User: The target is a flagellar protein from Rhodospirillales.

Target sequence: MALKLRLKPCERVVINGCVVQNENRRYTLTISNFAQIIRGSDILQEEDAVTPVRRAYFLIQSMLLDPEVAANGSGAVAAMMAQLYTAFARPDIQDRIARAMGHVGERDYYKALSALRPVMEYEGTLLAPPPAASPSATPSAPAASFQADGIGHHAGG

Starting minibinder: MTKEEVIEYVKKRAKELGYSDKILERALKNEELIEGLMYLSKRDPKEVSFEGYVDAKLKIKDEIEKYFSDKIKNNKILQLILKNYRN

In silico complex, binder last:
Amino acid sequence: MALKLRLKPCERVVINGCVVQNENRRYTLTISNFAQIIRGSDILQEEDAVTPVRRAYFLIQSMLLDPEVAANGSGAVAAMMAQLYTAFARPDIQDRIARAMGHVGERDYYKALSALRPVMEYEGTLLAPPPAASPSATPSAPAASFQADGIGHHAGG
Amino acid sequence: MTKEEVIEYVKKRAKELGYSDKILERALKNEELIEGLMYLSKRDPKEVSFEGYVDAKLKIKDEIEKYFSDKIKNNKILQLILKNYRN
């Protein structure tokens, strides 16, 4: 499956652990087979991964960047994401978490991170001061379900 | 909820879930996150469960996070990549 990767002038991207910097023009790369890709602008530093959604993002990012982390970490990330799925109540946010979980299971960490970025944004709005009016307090929570999926290594692209 | 009420809830919930004092200390250490939990506690239940979110925060075990942190710290290529994008 091919991916068209449009690069801004001087943009840096990591492809299969290799740091690639575009030159001073816009270029489009066709990536003809599977690769672990993350744009430099999408990289989250560990010191900024202080919330549950950001922590899941950071761990998936680490799996993207290092196959050894991917081999050993997918169960823990799946468990974290299952907890987050039950914590958020908006269906569109839950759908993104579920898609990200599915992408992790397929070892497509690029798509998993893409699905989580709006969830991180949303989490940030929930943790920020409300605008002019106070929102309603949370009345109750159902029992959380905890799931860990097996780790599968995917060979080839 | 107030800041004090959030702290008391997190302490109570950590004990109910059987988490160590280390996990509790870690959960309460970040004052900015505690303040964020105050705001989150006031959100509509149709957006987020405060209790579920606190549970998610508490259920990350030290050993799992230590394992990932050790793997990340010991990977020289990964550290170079992260450092190059700190700007």
């Amino acid at each position: 499956m091919a991916l068209k990767l449009r690069l801004k002038p001087c943009e840096r991207v990591v492809i299969n652990g290799c740091v690639v910097q575009n030159e001073n023009r816009r270029y489009t790369l066709t990536i003809s087979n599977f690769a672990q890709i993350i744009r430099g602008s999408d990289i989250l530093q560990e010191e900024d991964a202080v919330t549950p959604v950001r922590r899941a993002y950071f761990l998936i990012q680490s799996m993207l960047l290092d196959p050894e982390v991917a081999a050993n970490g997918s169960g823990a990330v799946a468990a974290m994401m299952a907890q987050l799925y039950t914590a958020f109540a908006r269906p569109d946010i839950q759908d993104r978490i579920a898609r990200a979980m599915g992408h992790v299971g397929e070892r497509d960490y690029y798509k998993a991170l893409s699905a989580l970025r709006p969830v991180m944004e949303y989490e940030g709005t929930l943790l920020a001061p409300p605008p002019a009016a106070s929102p309603s307090a949370t009345p109750s929570a159902p029992a959380a379900s905890f799931q860990a999926d097996g780790i599968g290594h995917h060979a080839g692209g | 909820m107030t800041k004090e009420e959030v702290i008391e809830y997190v302490k109570k919930r950590a004990k109910e879930l059987g988490y160590s004092d280390k996990i509790l200390e870690r959960a309460l250490k970040n004052e900015e996150l505690i303040e964020g939990l105050m705001y989150l506690s006031k959100r509509d239940p149709k957006e987020v469960s405060f209790e579920g979110y606190v549970d998610a925060k508490l259920k990350i075990k030290d050993e799992i996070e230590k394992y990932f942190s050790d793997k990340i710290k010991n990977n020289k290529i990964l550290q170079l990549i992260l450092k190059n994008y700190r700007n």

Reply: All structures and binding changes here are computed predictions, not measurements.

User: The binder's Y53, in helix 4, lies against target P52, F88, E123 and L127 and hydrogen-bonds to E123. Does Y53A enhance predicted affinity over the start?

Reply: No, predicted affinity is greatly diminished. Alanine only grazes target A87, the binder shifts position, and its V48 leaves target F88 and L126. The tyrosine probably anchors this region, and the start remains the incumbent.

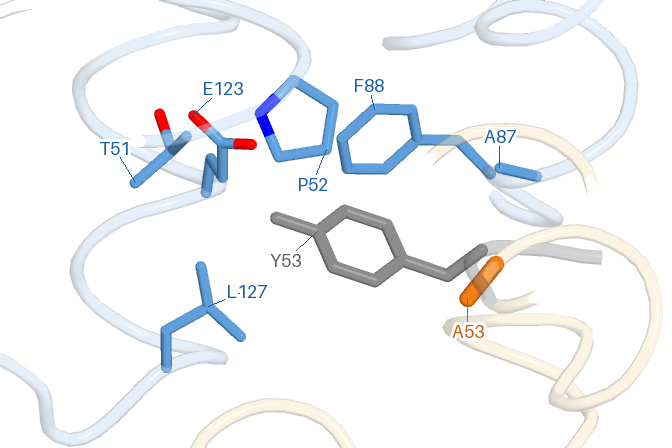
Y53A near target P52, F88, E123 and L127, with the old side chain gray, the new one orange and target residues blue. Here and below, any dashes link polar atoms that lie close in one sampled model; the discussion ignores those that don't recur across predictions.

User: Binder K42, in helix 3, has no stable contact, while loop residue N75 hydrogen-bonds to target D66. Does K42W with N75S retain, exceed or fall short of the incumbent's modelled binding?

Reply: It exceeds it in the model, so both substitutions carry forward. W42 rests against target P130 and I151, and S75 keeps the D66 bond. The added nonpolar contact may help, but neither substitution is tested alone.

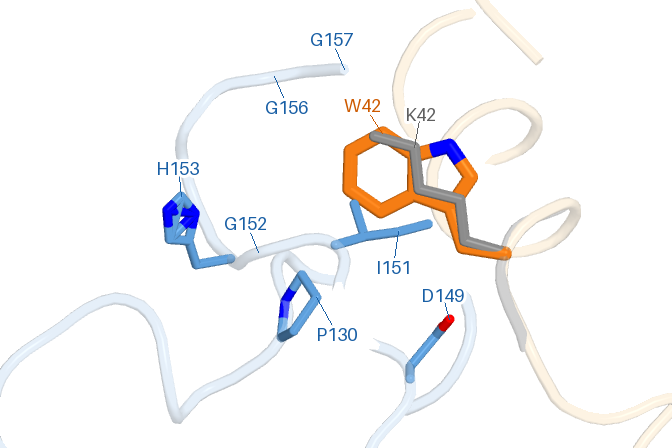
K42W near target P130 and I151.

User: Binder G52, in helix 4, just brushes target A87. If G52M were the only difference, would binding remain the same?

Reply: Yes, it is expected to stay about the same. Methionine reaches target T86 and A87, apparently fitting without adding much. The incumbent keeps glycine.

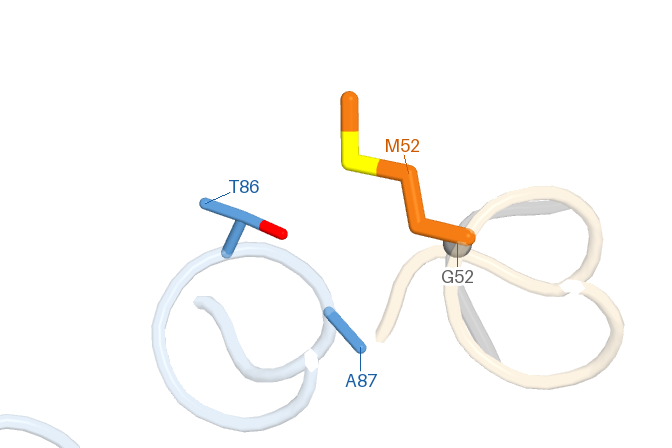
G52M beside target T86 and A87.

User: Binder M38, in helix 3, makes no lasting contact, and K71, in helix 4, skims target V69 and N72. Is binding impaired by M38L with K71N?

Reply: No, predicted binding is preserved. L38 stays unengaged and N71 skims the same pair, suggesting that neither position contributes much. The incumbent stands.

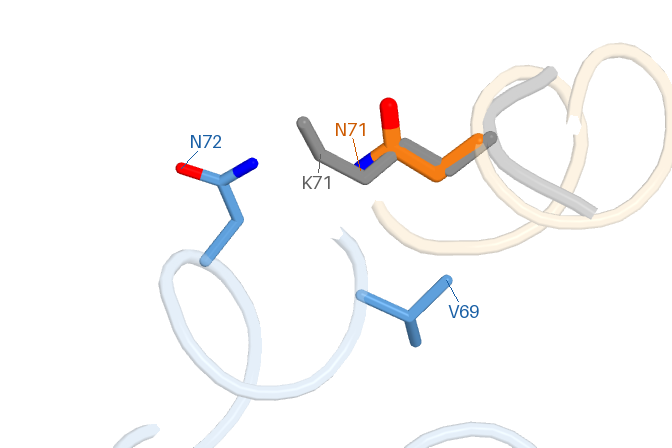
K71N beside target V69 and N72.

User: Binder I77, in helix 5, lightly touches target L65. How does binding shift, if at all, with I77F?

Reply: It doesn't shift appreciably in the model. The ring settles against target G17 and L65, but this extra contact seems to count for little, and I77 stays.

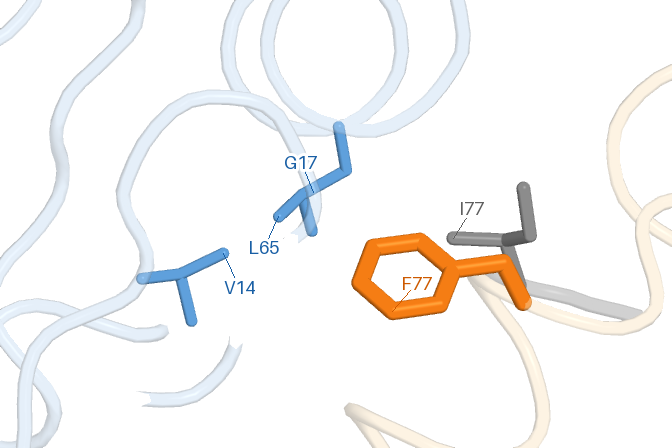
I77F near target V14, G17 and L65.

User: The binder's loop residue E47 hydrogen-bonds to target Y122 and, backbone to backbone, to A89. Verdict on E47W?

Reply: Neutral for predicted binding, so E47 stays. Tryptophan loses the Y122 bonds, keeps the A89 bond and leans on target R90 and P91. The new packing may offset the loss.

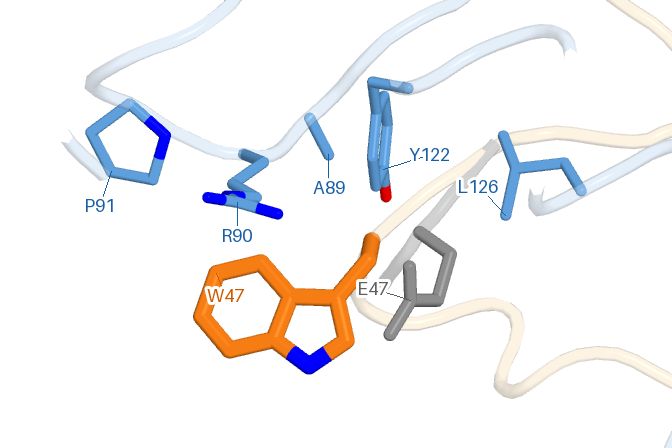
E47W among target A89, R90, P91 and Y122.

User: Binder Y53 still contacts target P52, F88, E123 and L127. Does the Y53L design show enhanced affinity over the incumbent?

Reply: No, computed affinity falls sharply, and Y53 is kept. Leucine touches target P52, A87 and F88 but loses L127 and the hydrogen bond to E123. Hydrophobicity alone seems insufficient without tyrosine's reach and hydroxyl.

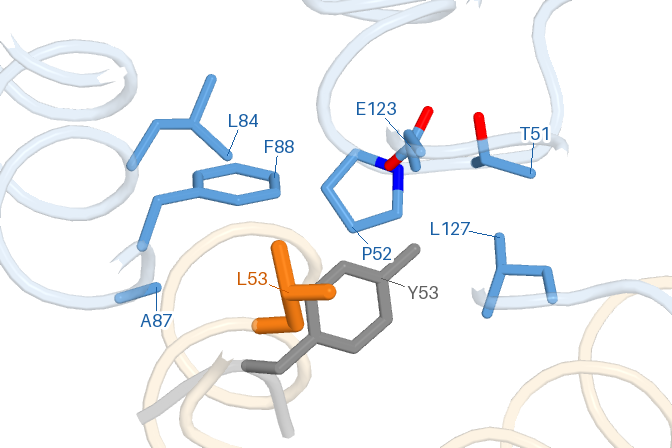
Y53L among target P52, A87, F88, E123 and L127.

User: The binder's loop residue K46 grazes target A89 and R90, and its Y53 occupies that same site by target E123. Does K46R with Y53E match, exceed or fall short of the incumbent?

Reply: It falls far short in predicted binding and is dropped. Neither new residue holds a contact, the binder repositions, and its Y39 loses target L127, A128 and P129. Glutamate plausibly suits neither the nonpolar patch nor the acidic E123, though its effect is not separated from that of K46R.

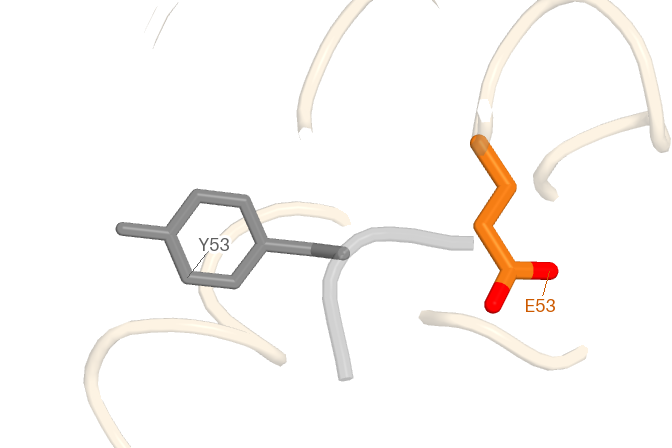
Y53E, with the old binder overlaid on the new pose and no target residue near enough to draw.

User: Binder Y67, in helix 4, scarcely reaches target A76. With Y67M alone, would binding stay the same?

Reply: Yes, modelled binding is about the same. Methionine makes no consistent contact, and there was probably little to lose. The incumbent is unchanged.

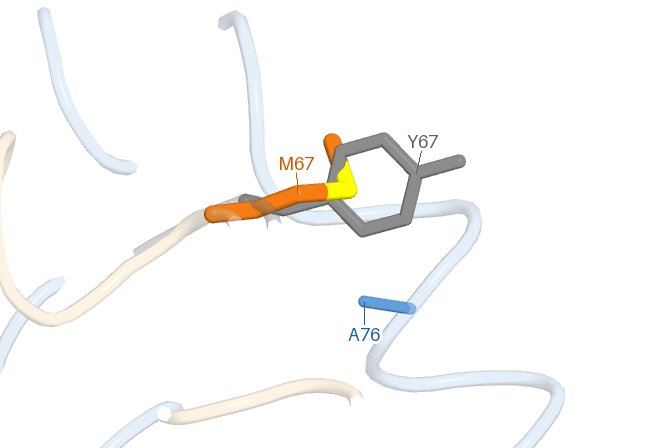
Y67M near target A76.

User: In the binder's loop, E47 bonds to target A89 and Y122, and V48 sits against target F88 and L126. Is binding impaired by E47A with V48R?

Reply: Yes, it is predicted to be severely impaired, so neither is kept. A47 has no stable contact, R48 only brushes target T86 and A89, and binder S49 loses its backbone bond to target A87. A long, charged residue in valine's nonpolar site may unseat the loop, but E47A could share the blame.

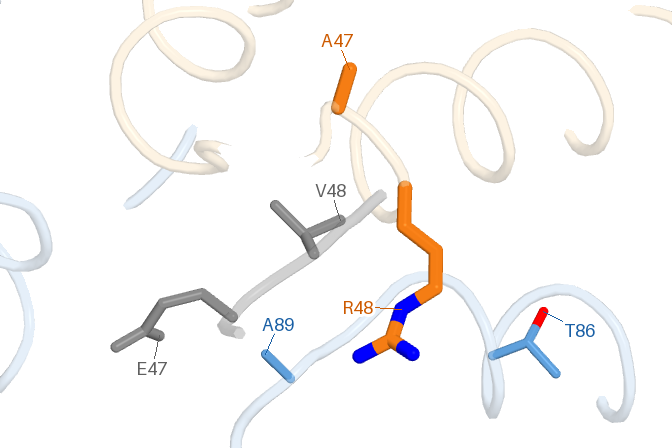
V48R and E47A near target T86 and A89, with the old binder overlaid on the new pose.

User: Binder L33, in helix 3, has no persistent target contact in the incumbent. Which way does binding shift, if at all, with L33R?

Reply: It shifts upward in the prediction, making this design the incumbent. Arginine lies against target V50. Elsewhere, binder Y39 gains target P130, while binder K61 comes near the like-charged target R55. These mixed changes do not clearly explain the gain.

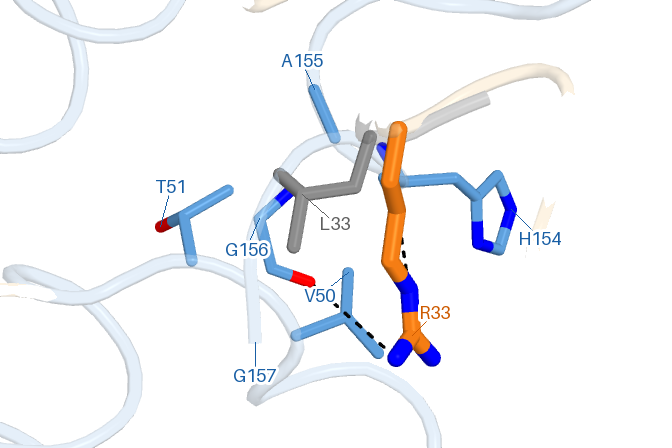
L33R near target V50 and T51.

User: Binder A56, in helix 4, rests against target Q83. Verdict on A56M?

Reply: Detrimental to computed binding, so A56 stays. Methionine touches more of the target, namely P52, Q83, L84 and A87, while binder R33 loses target V50. The bulkier side chain may crowd a closely fitting part of the interface.

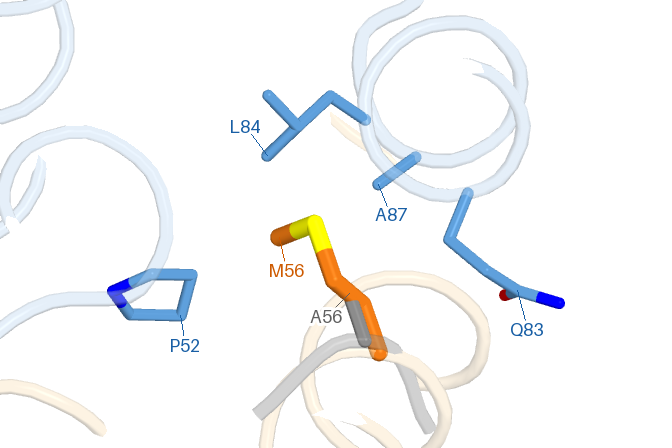
A56M among target P52, Q83, L84 and A87.

User: Binder R33 contacts target V50. Does R33F enhance affinity over the incumbent?

Reply: No, predicted affinity is comparable, and R33 remains. Phenylalanine meets target T51, P52 and L127 instead, which suggests that a positive charge is not required here.

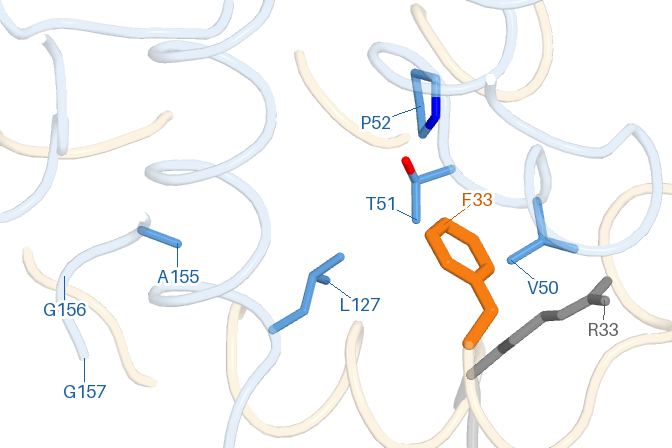
R33F near target V50, T51, P52 and L127.

User: R33T replaces the same binder arginine next to target V50. Does it retain, exceed or fall short of the incumbent's binding?

Reply: It retains it in the model, and the incumbent holds. Threonine makes no steady contact, so touching V50 appears dispensable. The contacts leave unexplained why arginine, phenylalanine and threonine fare alike while leucine trails.

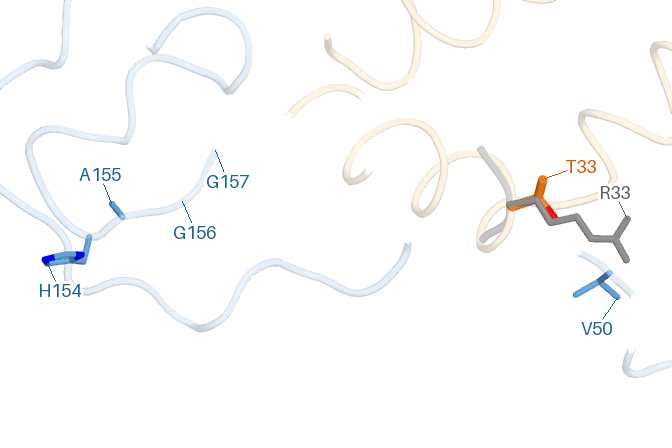
R33T near target V50.

User: Binder I64, in helix 4, lies against target R55 and L59. If I64E were the only change, would binding remain the same?

Reply: No, it is predicted to increase, and the substitution is kept. Glutamate forms a salt bridge with R55 and still touches L59, while binder K61 no longer sits close to R55. Better charge pairing probably outweighs the new proximity to the acidic target E46.

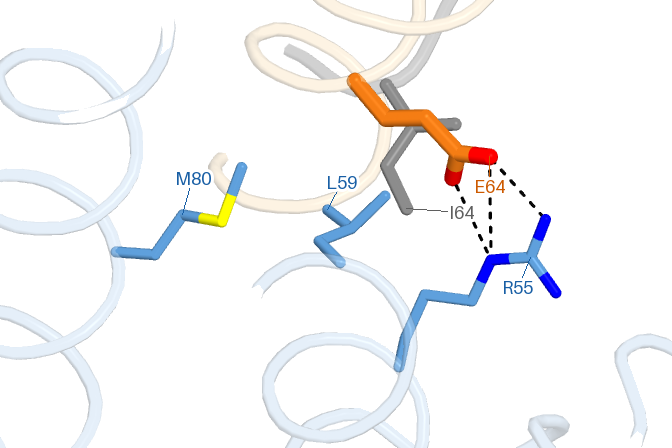
I64E near target R55, L59 and M80.

User: Which design is best overall?

Reply: The one carrying L33R, K42W, I64E and N75S, which is predicted to bind far better than the start and has a confidently modelled interface.

Final sequence: MTKEEVIEYVKKRAKELGYSDKILERALKNEERIEGLMYLSWRDPKEVSFEGYVDAKLKIKDEEEKYFSDKIKNSKILQLILKNYRN

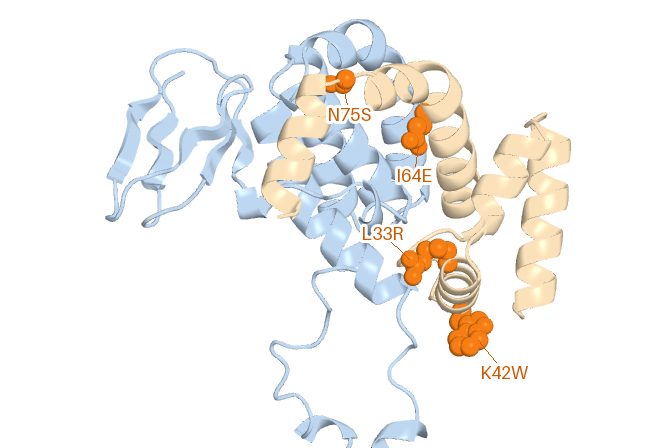
The final complex, with the target pale blue, the binder pale orange and side chains that differ from the start as orange spheres.

User: What does this target want from a binder?

Reply: The predictions most clearly favor tyrosine at binder position 53, spanning target P52, F88 and L127 and bonding to E123. They also favor a small residue at 56 and glutamate at 64, opposite target R55. Binder W42 and S75 are supported only as a pair, and position 33 accepts varied side chains.

The binder's loop at 47 to 49 appears to need its backbone bonds to target A87 and A89, with a compact nonpolar residue at 48. Binder Y39, L40, I60, F68 and Y85 supply further packing, and its R43 bonds to the target backbone, though no substitution tests them.

The predictions argue against shortening binder Y53, enlarging its A56 to methionine, or combining E47A with V48R. Extra contact alone, as with G52M or I77F, brings no expected gain.